Client: The target is a bacterial plasmid maintenance system killer protein.

Target sequence: MVVIIACVIKSFADSETQLLWVTGKSRRNPTPNLRRAALRKLFMIDSAGTLADLQIPPGNRLETLKGNRKGQHSIRINDQFRICFVWQEGNAYAVEITDYH

Starting binder: DRNFREAYEEIQELFQEFFESDGETPTPEERARLMQIAREVLQETERELERLKRERGREPTEEEFDAVFNAFLPKYVRALIAIVGRAMEARARQ

Predicted structure:
């Protein structure tokens, strides 16, 4: 029996990110290419065994955030969008695609 | 088969994300290992979908395909992380 890795993503901060994950559709990001890129990054989060895994590939530009997002981390989707999340005990919470300049 | 074609394209996009964005080129051995894992993921997906088809007496839906494929895909993502991580560590030591 192959051991199925438990889902790492445990919650979302917004319904559109959740809808994208559950259905592969996004009302915020209508283009197919952006939707695919976002889903790909969400799969990376869901597949990570540790937070440090998300440093790979380096293009993720994993960051620990400050200010009003203190306690959160982010990885890059593209020049306009990142995924923000809280990492606790091997899991990701409050996952959110955000517009980030 | 459209579902499997799309699954294969997703696997290739993951490969490109891990290697092409950083200018890394996998060794022949790394490429062969990743190709084997990709084949395993697709074969496991096909086998599980055939089991579901027999159990339910109908073709699997697109949603069922996605659920089965997504259950196996992390195996490939973790292999990418491990291989690229080792290559980065080896480069840093040089």
């Amino acid at each position: 029996m192959v051991v199925i890795i438990a889902c790492v993503i445990k919650s979302f901060a917004d319904s559109e990110t959740q809808l994208l994950w559950v259905t592969g559709k996004s009302r915020r990001n209508p283009t197919p290419n952006l939707r695919r890129a976002a889903l790909r990054k969400l799969f990376m989060i869901d597949s990570a065994g540790t937070l440090a895994d998300l440093q790979i590939p380096p293009g993720n530009r994993l960051e620990t955030l400050k200010g009003n997002r203190k306690g959160q981390h982010s990885i890059r989707i593209n020049d306009q969008f990142r995924i923000c999340f809280v990492w606790q005990e091997g899991n990701a919470y409050a996952v959110e695609i955000t517009d980030y300049h | 088969d459209r579902n499997f074609r799309e699954a294969y394209e997703e696997i290739q996009e993951l490969f490109q994300e891990f290697f092409e964005s950083d200018g890394e080129t996998p060794t022949p051995e790394e490429r062969a290992r990743l190709m084997q894992i990709a084949r395993e993921v697709l074969q496991e997906t096909e086998r599980e979908l055939e089991r579901l088809k027999r159990e339910r007496g109908r073709e699997p839906t697109e949603e069922e395909f996605d659920a089965v494929f997504n259950a196996f895909l992390p195996k490939y993502v973790r292999a990418l992380i491990a291989i690229v991580g080792r290559a980065m560590e080896a480069r840093a030591r040089q």

Consultant: The structures and binding effects here are model predictions, so experiments might show something different.

Client: What does Asn70→Arg do in the binder's third helix?

Consultant: It is predicted to boost binding, and this mutant becomes the parent sequence. Asn70 rests against target Phe43. Arginine keeps that contact and adds a hydrogen bond to the backbone of target Trp21. Its long reach and polar tip probably help, although the binder also shifts on the target.

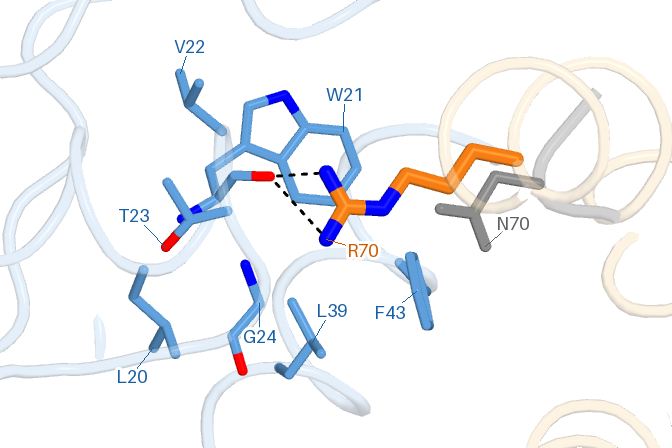
Asn70→Arg, with the old side chain gray, the new one orange, and target residues including Trp21 and Phe43 blue. These views use one predicted model apiece and draw its polar contacts as dashes; the description keeps to bonds found in a majority of the models.

Client: And Phe18→Tyr, in the first helix?

Consultant: Predicted binding is about the same, so Phe18 stays. Either ring lies against target Met44, Ile56 and Pro57, and the added hydroxyl finds no evident partner.

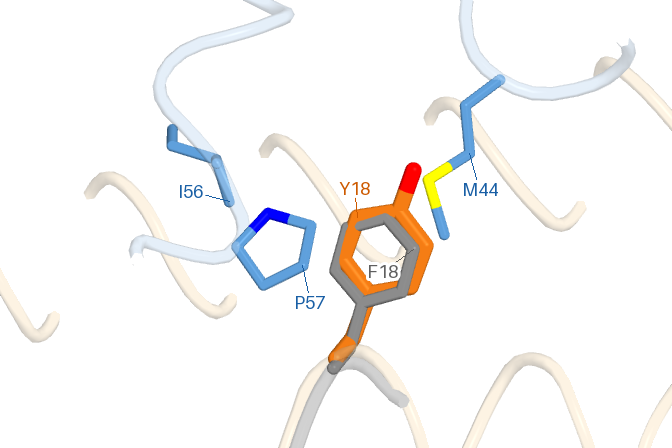
Phe18→Tyr beside target Met44, Ile56 and Pro57.

Client: What about reversing a charge on that helix with Glu13→Lys?

Consultant: The modelled interaction gets weaker, and Glu13 is kept. Glutamate forms salt bridges with target Arg36 and Arg40, whereas lysine puts a positive charge beside both. Repulsion replacing attraction is the likely cause, and a new bridge from binder Glu10 to target Arg40 does not make up for it.

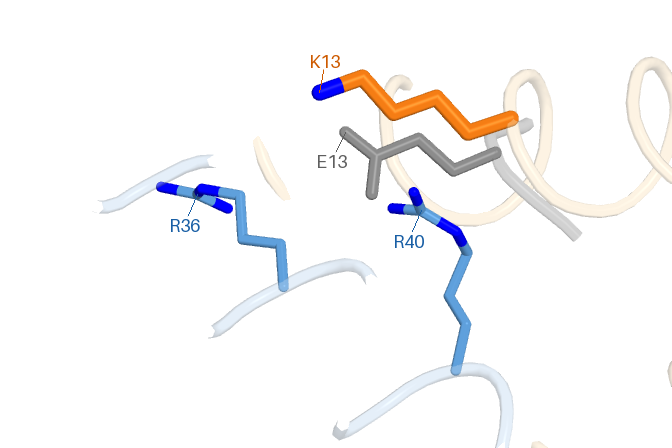
Glu13→Lys beside target Arg36 and Arg40.

Client: How does Glu10→Phe fare, one turn away?

Consultant: Predicted binding is much stronger, so Phe10 joins the parent sequence. Glutamate only grazes target Phe43, but the ring settles against target Leu39, Arg40 and Phe43. This spot seems to suit a large nonpolar group despite the nearby positive charge, since even arginine offers a hydrocarbon stalk to lean on.

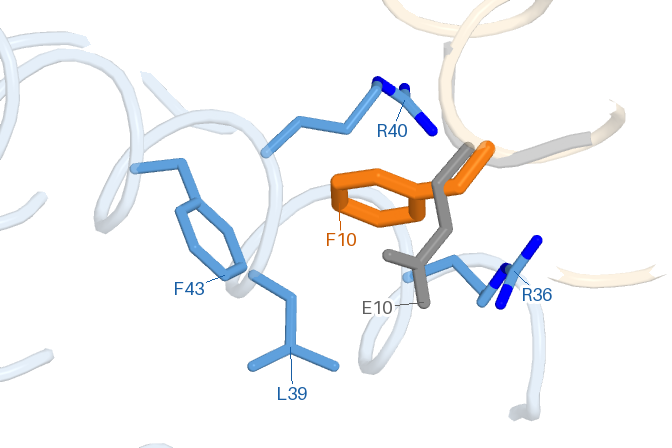
Glu10→Phe among target Arg36, Leu39, Arg40 and Phe43.

Client: What happens with Leu73→Phe in the third helix?

Consultant: It ranks level with the parent sequence, which keeps Leu73. Both side chains touch target Phe43, and the larger one reaches nothing new.

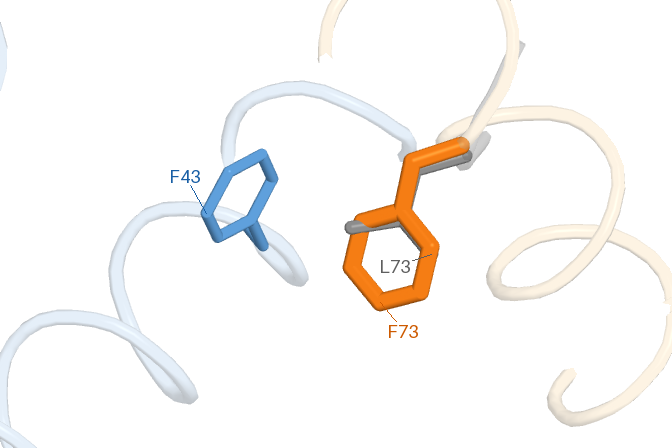
Leu73→Phe next to target Phe43.

Client: And Arg33→Glu, in the second helix?

Consultant: The mutation is computed to be neutral and is left out. Neither residue makes lasting contact with the target, which probably explains why the charge matters so little.

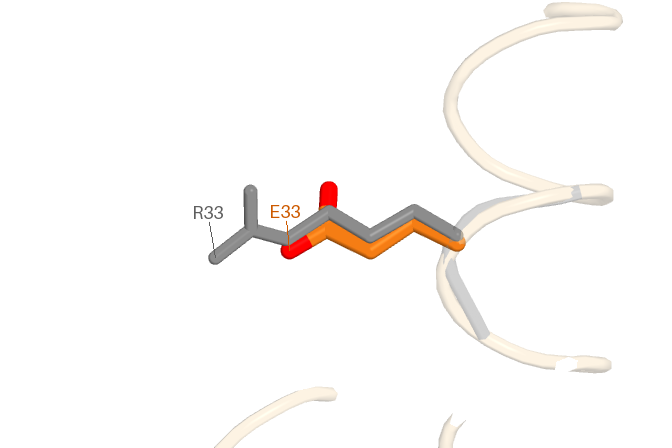
Arg33→Glu, with no target residue close enough to show.

Client: What does Glu63→Asp do, early in the third helix?

Consultant: The modelled interaction hardly changes, so Glu63 remains. Glutamate touches target Val2, while the shorter aspartate has no steady partner. That contact appears to be worth little.

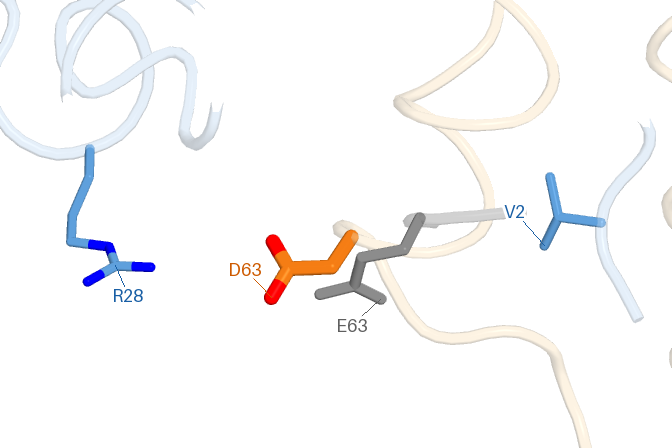
Glu63→Asp with target Val2 and Arg28.

Client: How about Asp66→Phe, a turn further along?

Consultant: This mutant ranks higher and becomes the parent sequence. Aspartate has no stable contact, whereas phenylalanine covers target Val22, Thr23, Gly24 and Leu39, where a helix runs into a loop. Burying that surface plausibly drives the gain. Elsewhere, binder Arg70 adds a hydrogen bond to the backbone of target Val22, and binder Glu63 and Val77 meet target Thr23 and Phe43, respectively.

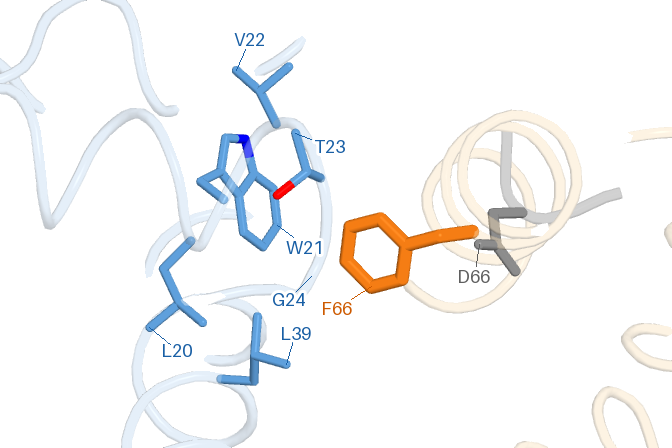
Asp66→Phe near target Val22, Thr23, Gly24 and Leu39.

Client: What comes of Ile81→Thr, later in that helix?

Consultant: Predicted binding holds steady, and Ile81 stays. The smaller, more polar threonine still reaches target Asp53 and Ile56, perhaps because it shares isoleucine's branched shape.

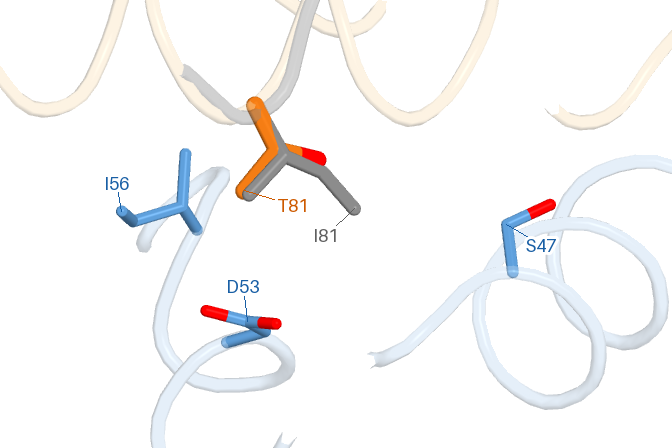
Ile81→Thr beside target Ser47, Asp53 and Ile56.

Client: And Ile81→Phe?

Consultant: It ranks about the same, so isoleucine is retained. The ring keeps target Asp53 and Ile56 and adds Met44, Ser47 and Ala48. Meanwhile, binder Glu13 and Val77 lose their packing against target Arg40 and Phe43, respectively, which may offset the wider coverage.

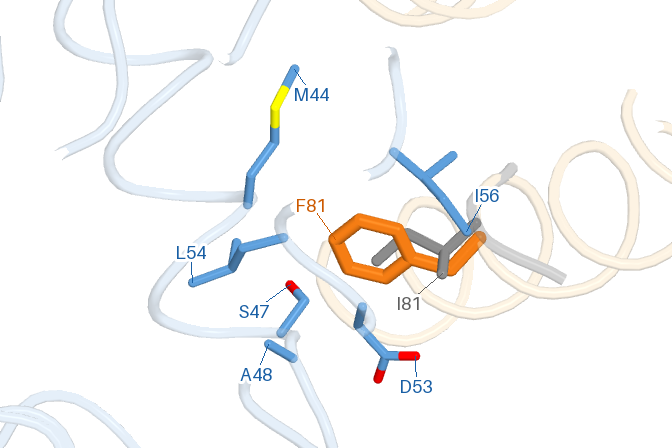
Ile81→Phe among target Met44, Ser47, Ala48, Asp53 and Ile56.

Client: What is the effect of Arg70→Trp?

Consultant: It is predicted to diminish binding sharply, so Arg70 stays. Tryptophan lies against target Thr23, Gly24, Leu39 and Phe43 but gives up the backbone hydrogen bonds to Trp21 and Val22. Binder Phe66 also loses hold of target Val22 and Thr23, suggesting that the bulky ring disturbs its neighbor. A new salt bridge from binder Glu6 to target Arg36 does not compensate.

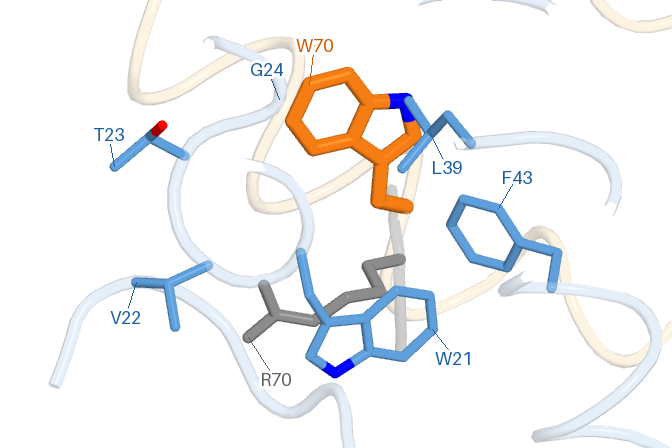
Arg70→Trp near target Trp21 through Gly24, Leu39 and Phe43.

Client: How does Leu73→Asn compare?

Consultant: The modelled interaction is essentially unchanged, and leucine remains. Asparagine still touches target Phe43, as binder Phe69 and Pro74 now do too. With leucine, phenylalanine and asparagine ranking alike, this position looks permissive.

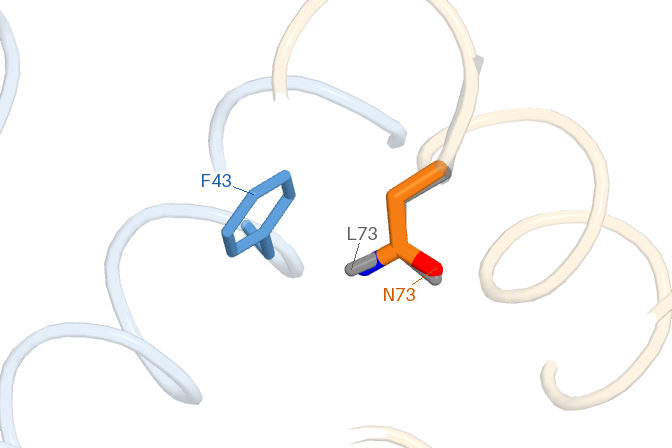
Leu73→Asn next to target Phe43.

Client: What about Gly85→Ile, late in the third helix?

Consultant: It makes no clear difference to predicted binding and is not adopted. Isoleucine rests on target Ile56, which glycine only brushes. However, binder Ile81 loses that same partner and binder Met88 leaves target Pro58, so the contacts may simply trade off.

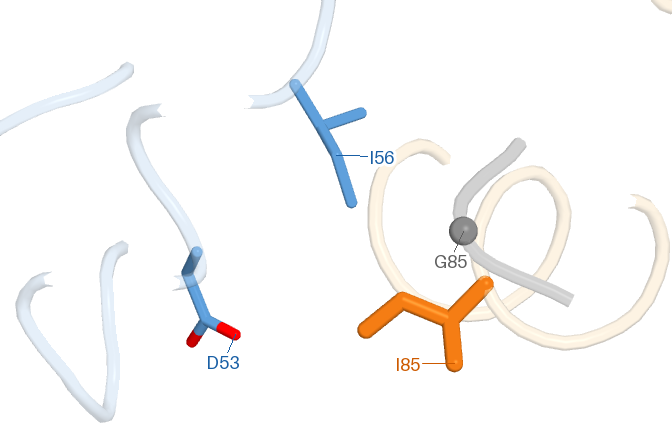
Gly85→Ile beside target Asp53 and Ile56.

Client: And Phe66→Trp?

Consultant: The two rank about equally, so Phe66 is kept. Tryptophan still covers target Thr23, Gly24 and Leu39, exchanges Val22 for Phe43, and forms a hydrogen bond with the Trp21 backbone. Either aromatic side chain seems adequate for this patch.

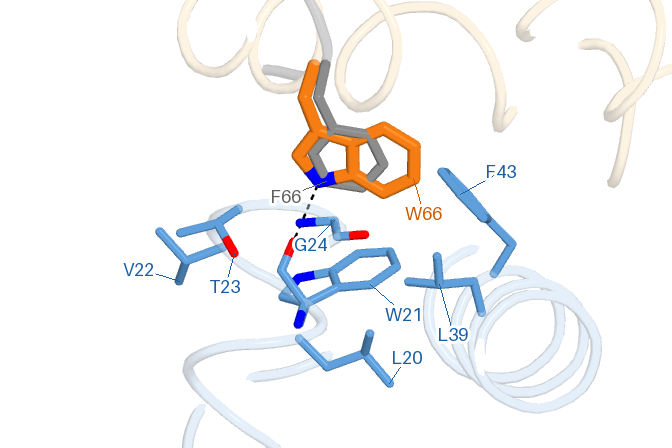
Phe66→Trp near target Trp21 through Gly24, Leu39 and Phe43.

Client: What does Arg70→Ile do?

Consultant: It is computed to be strongly unfavorable, and the parent sequence keeps arginine. Isoleucine still lies against target Trp21 and Phe43, but its side chain cannot donate hydrogen bonds. Both this and the tryptophan mutant lose the bonds to the target's Trp21 and Val22 backbone, which points to them as arginine's main contribution.

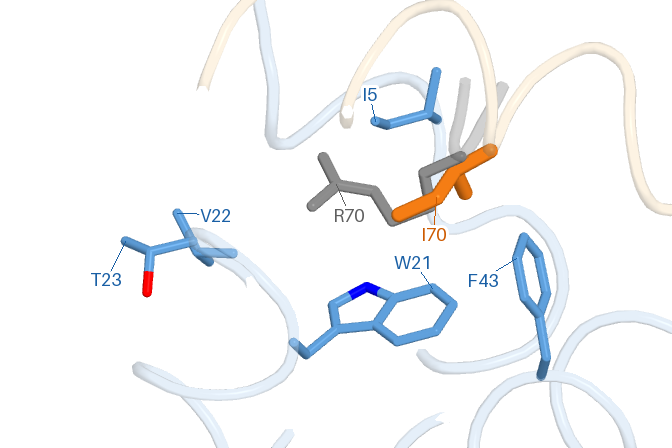
Arg70→Ile near target Trp21, Val22 and Phe43.

Client: How about Glu20→Asp in the first helix?

Consultant: Predicted binding barely moves, so Glu20 stays. Neither acid engages the target consistently, and shortening the side chain presumably costs nothing.

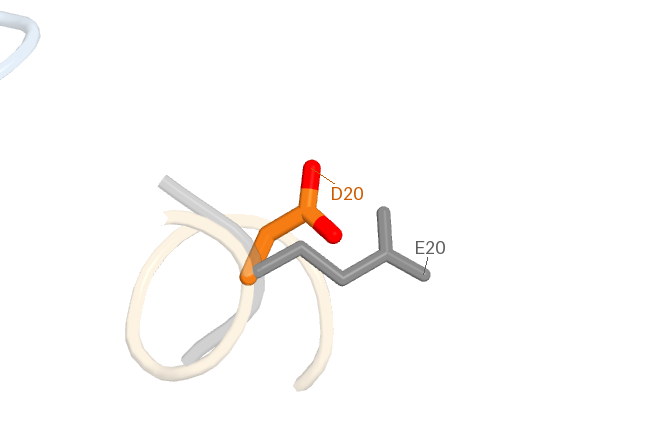
Glu20→Asp, with no target residue near enough to draw.

Client: What happens with Pro74→Tyr, midway along the third helix?

Consultant: The mutant ranks alongside the parent sequence and is set aside. Proline skims target Asp46 and Ser47, while tyrosine reaches target Ala6, and binder Arg78 gains a hydrogen bond to the backbone of target Ser47. The contacts do not explain why no benefit follows.

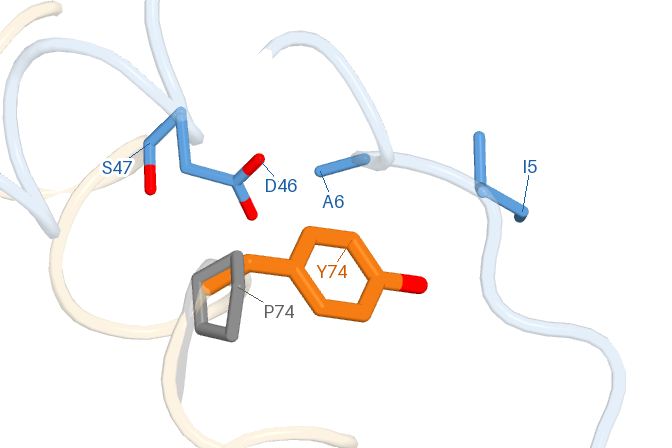
Pro74→Tyr with target Ile5, Ala6, Asp46 and Ser47.

Client: And Pro74→Arg?

Consultant: This is computed to be neutral too, so Pro74 remains. In place of proline's light touch, arginine makes a salt bridge with target Asp46 and hydrogen bonds to the backbone of target Ala6 and Asp46. The cost of stripping water from these groups may cancel the gain.

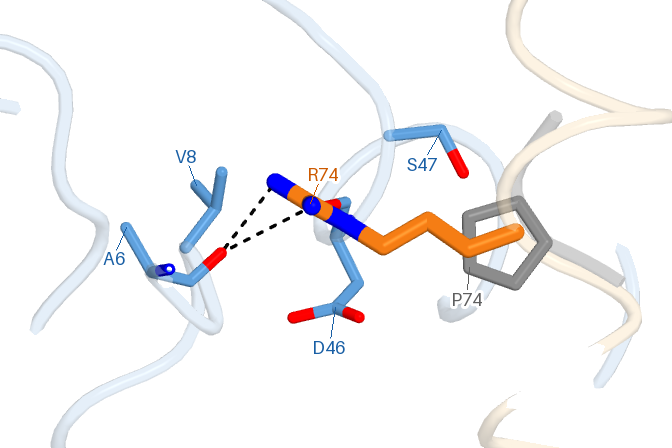
Pro74→Arg with target Ala6, Val8, Asp46 and Ser47.

Client: What about Glu63→Gln?

Consultant: The modelled interaction is about as strong as before, and Glu63 stays. Glutamate now rests on target Thr23, whereas glutamine makes only glancing contact with target Val22 and Thr23. Neither the charge nor that contact seems important.

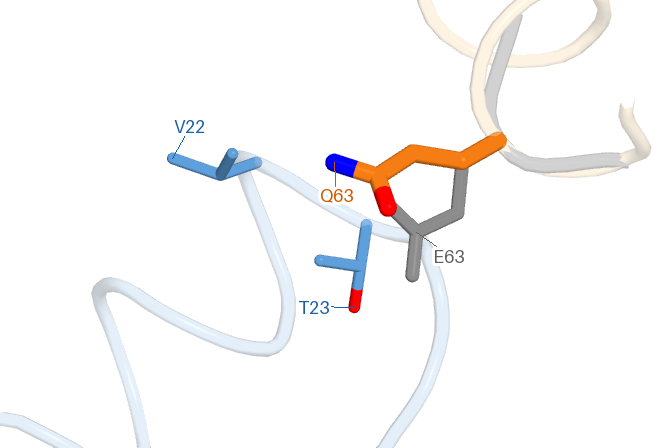
Glu63→Gln beside target Val22 and Thr23.

Client: Which design comes out best overall?

Consultant: The one carrying Glu10→Phe + Asp66→Phe + Asn70→Arg. It ranks far higher than the starting binder, and its interface is predicted with confidence.

Final sequence: DRNFREAYEFIQELFQEFFESDGETPTPEERARLMQIAREVLQETERELERLKRERGREPTEEEFFAVFRAFLPKYVRALIAIVGRAMEARARQ

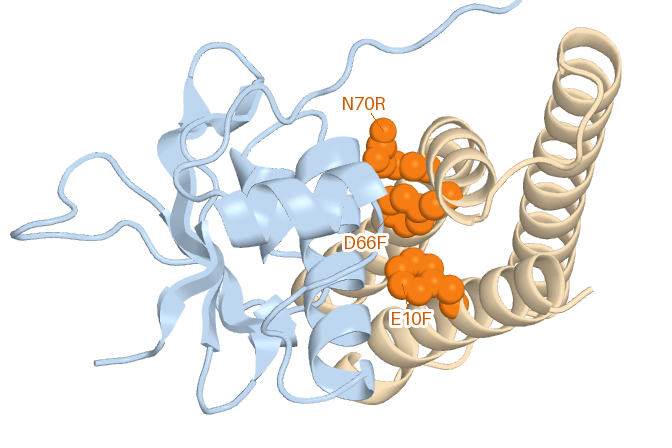
The final complex, with the target pale blue, the binder pale orange, and binder Phe10, Phe66 and Arg70 as orange spheres.

Client: So what does this target want from a binder?

Consultant: The predictions favor an aromatic ring at binder position 10, against target Leu39, Arg40 and Phe43, and another at position 66, over target Thr23, Gly24 and Leu39. At position 70 they favor arginine, whose tip reaches the backbone of target Trp21 and Val22. Position 13 does better with glutamate than lysine, facing target Arg36 and Arg40.

The modelled interface also includes salt bridges from binder Glu17 to target Arg40 and Lys41, and packing by binder Phe18, Val77, Ile81, Val84 and Met88 across the surface around target Met44, Ile56 and Pro58. Of these, only positions 18 and 81 are varied, and both tolerate the replacements.

The predictions argue against a positive charge at position 13 and against trading Arg70's hydrogen bonds for hydrophobic bulk. They show little preference among the residues compared at binder positions 20, 33, 63, 73, 74 and 85, so added contacts alone are no promise of stronger predicted binding.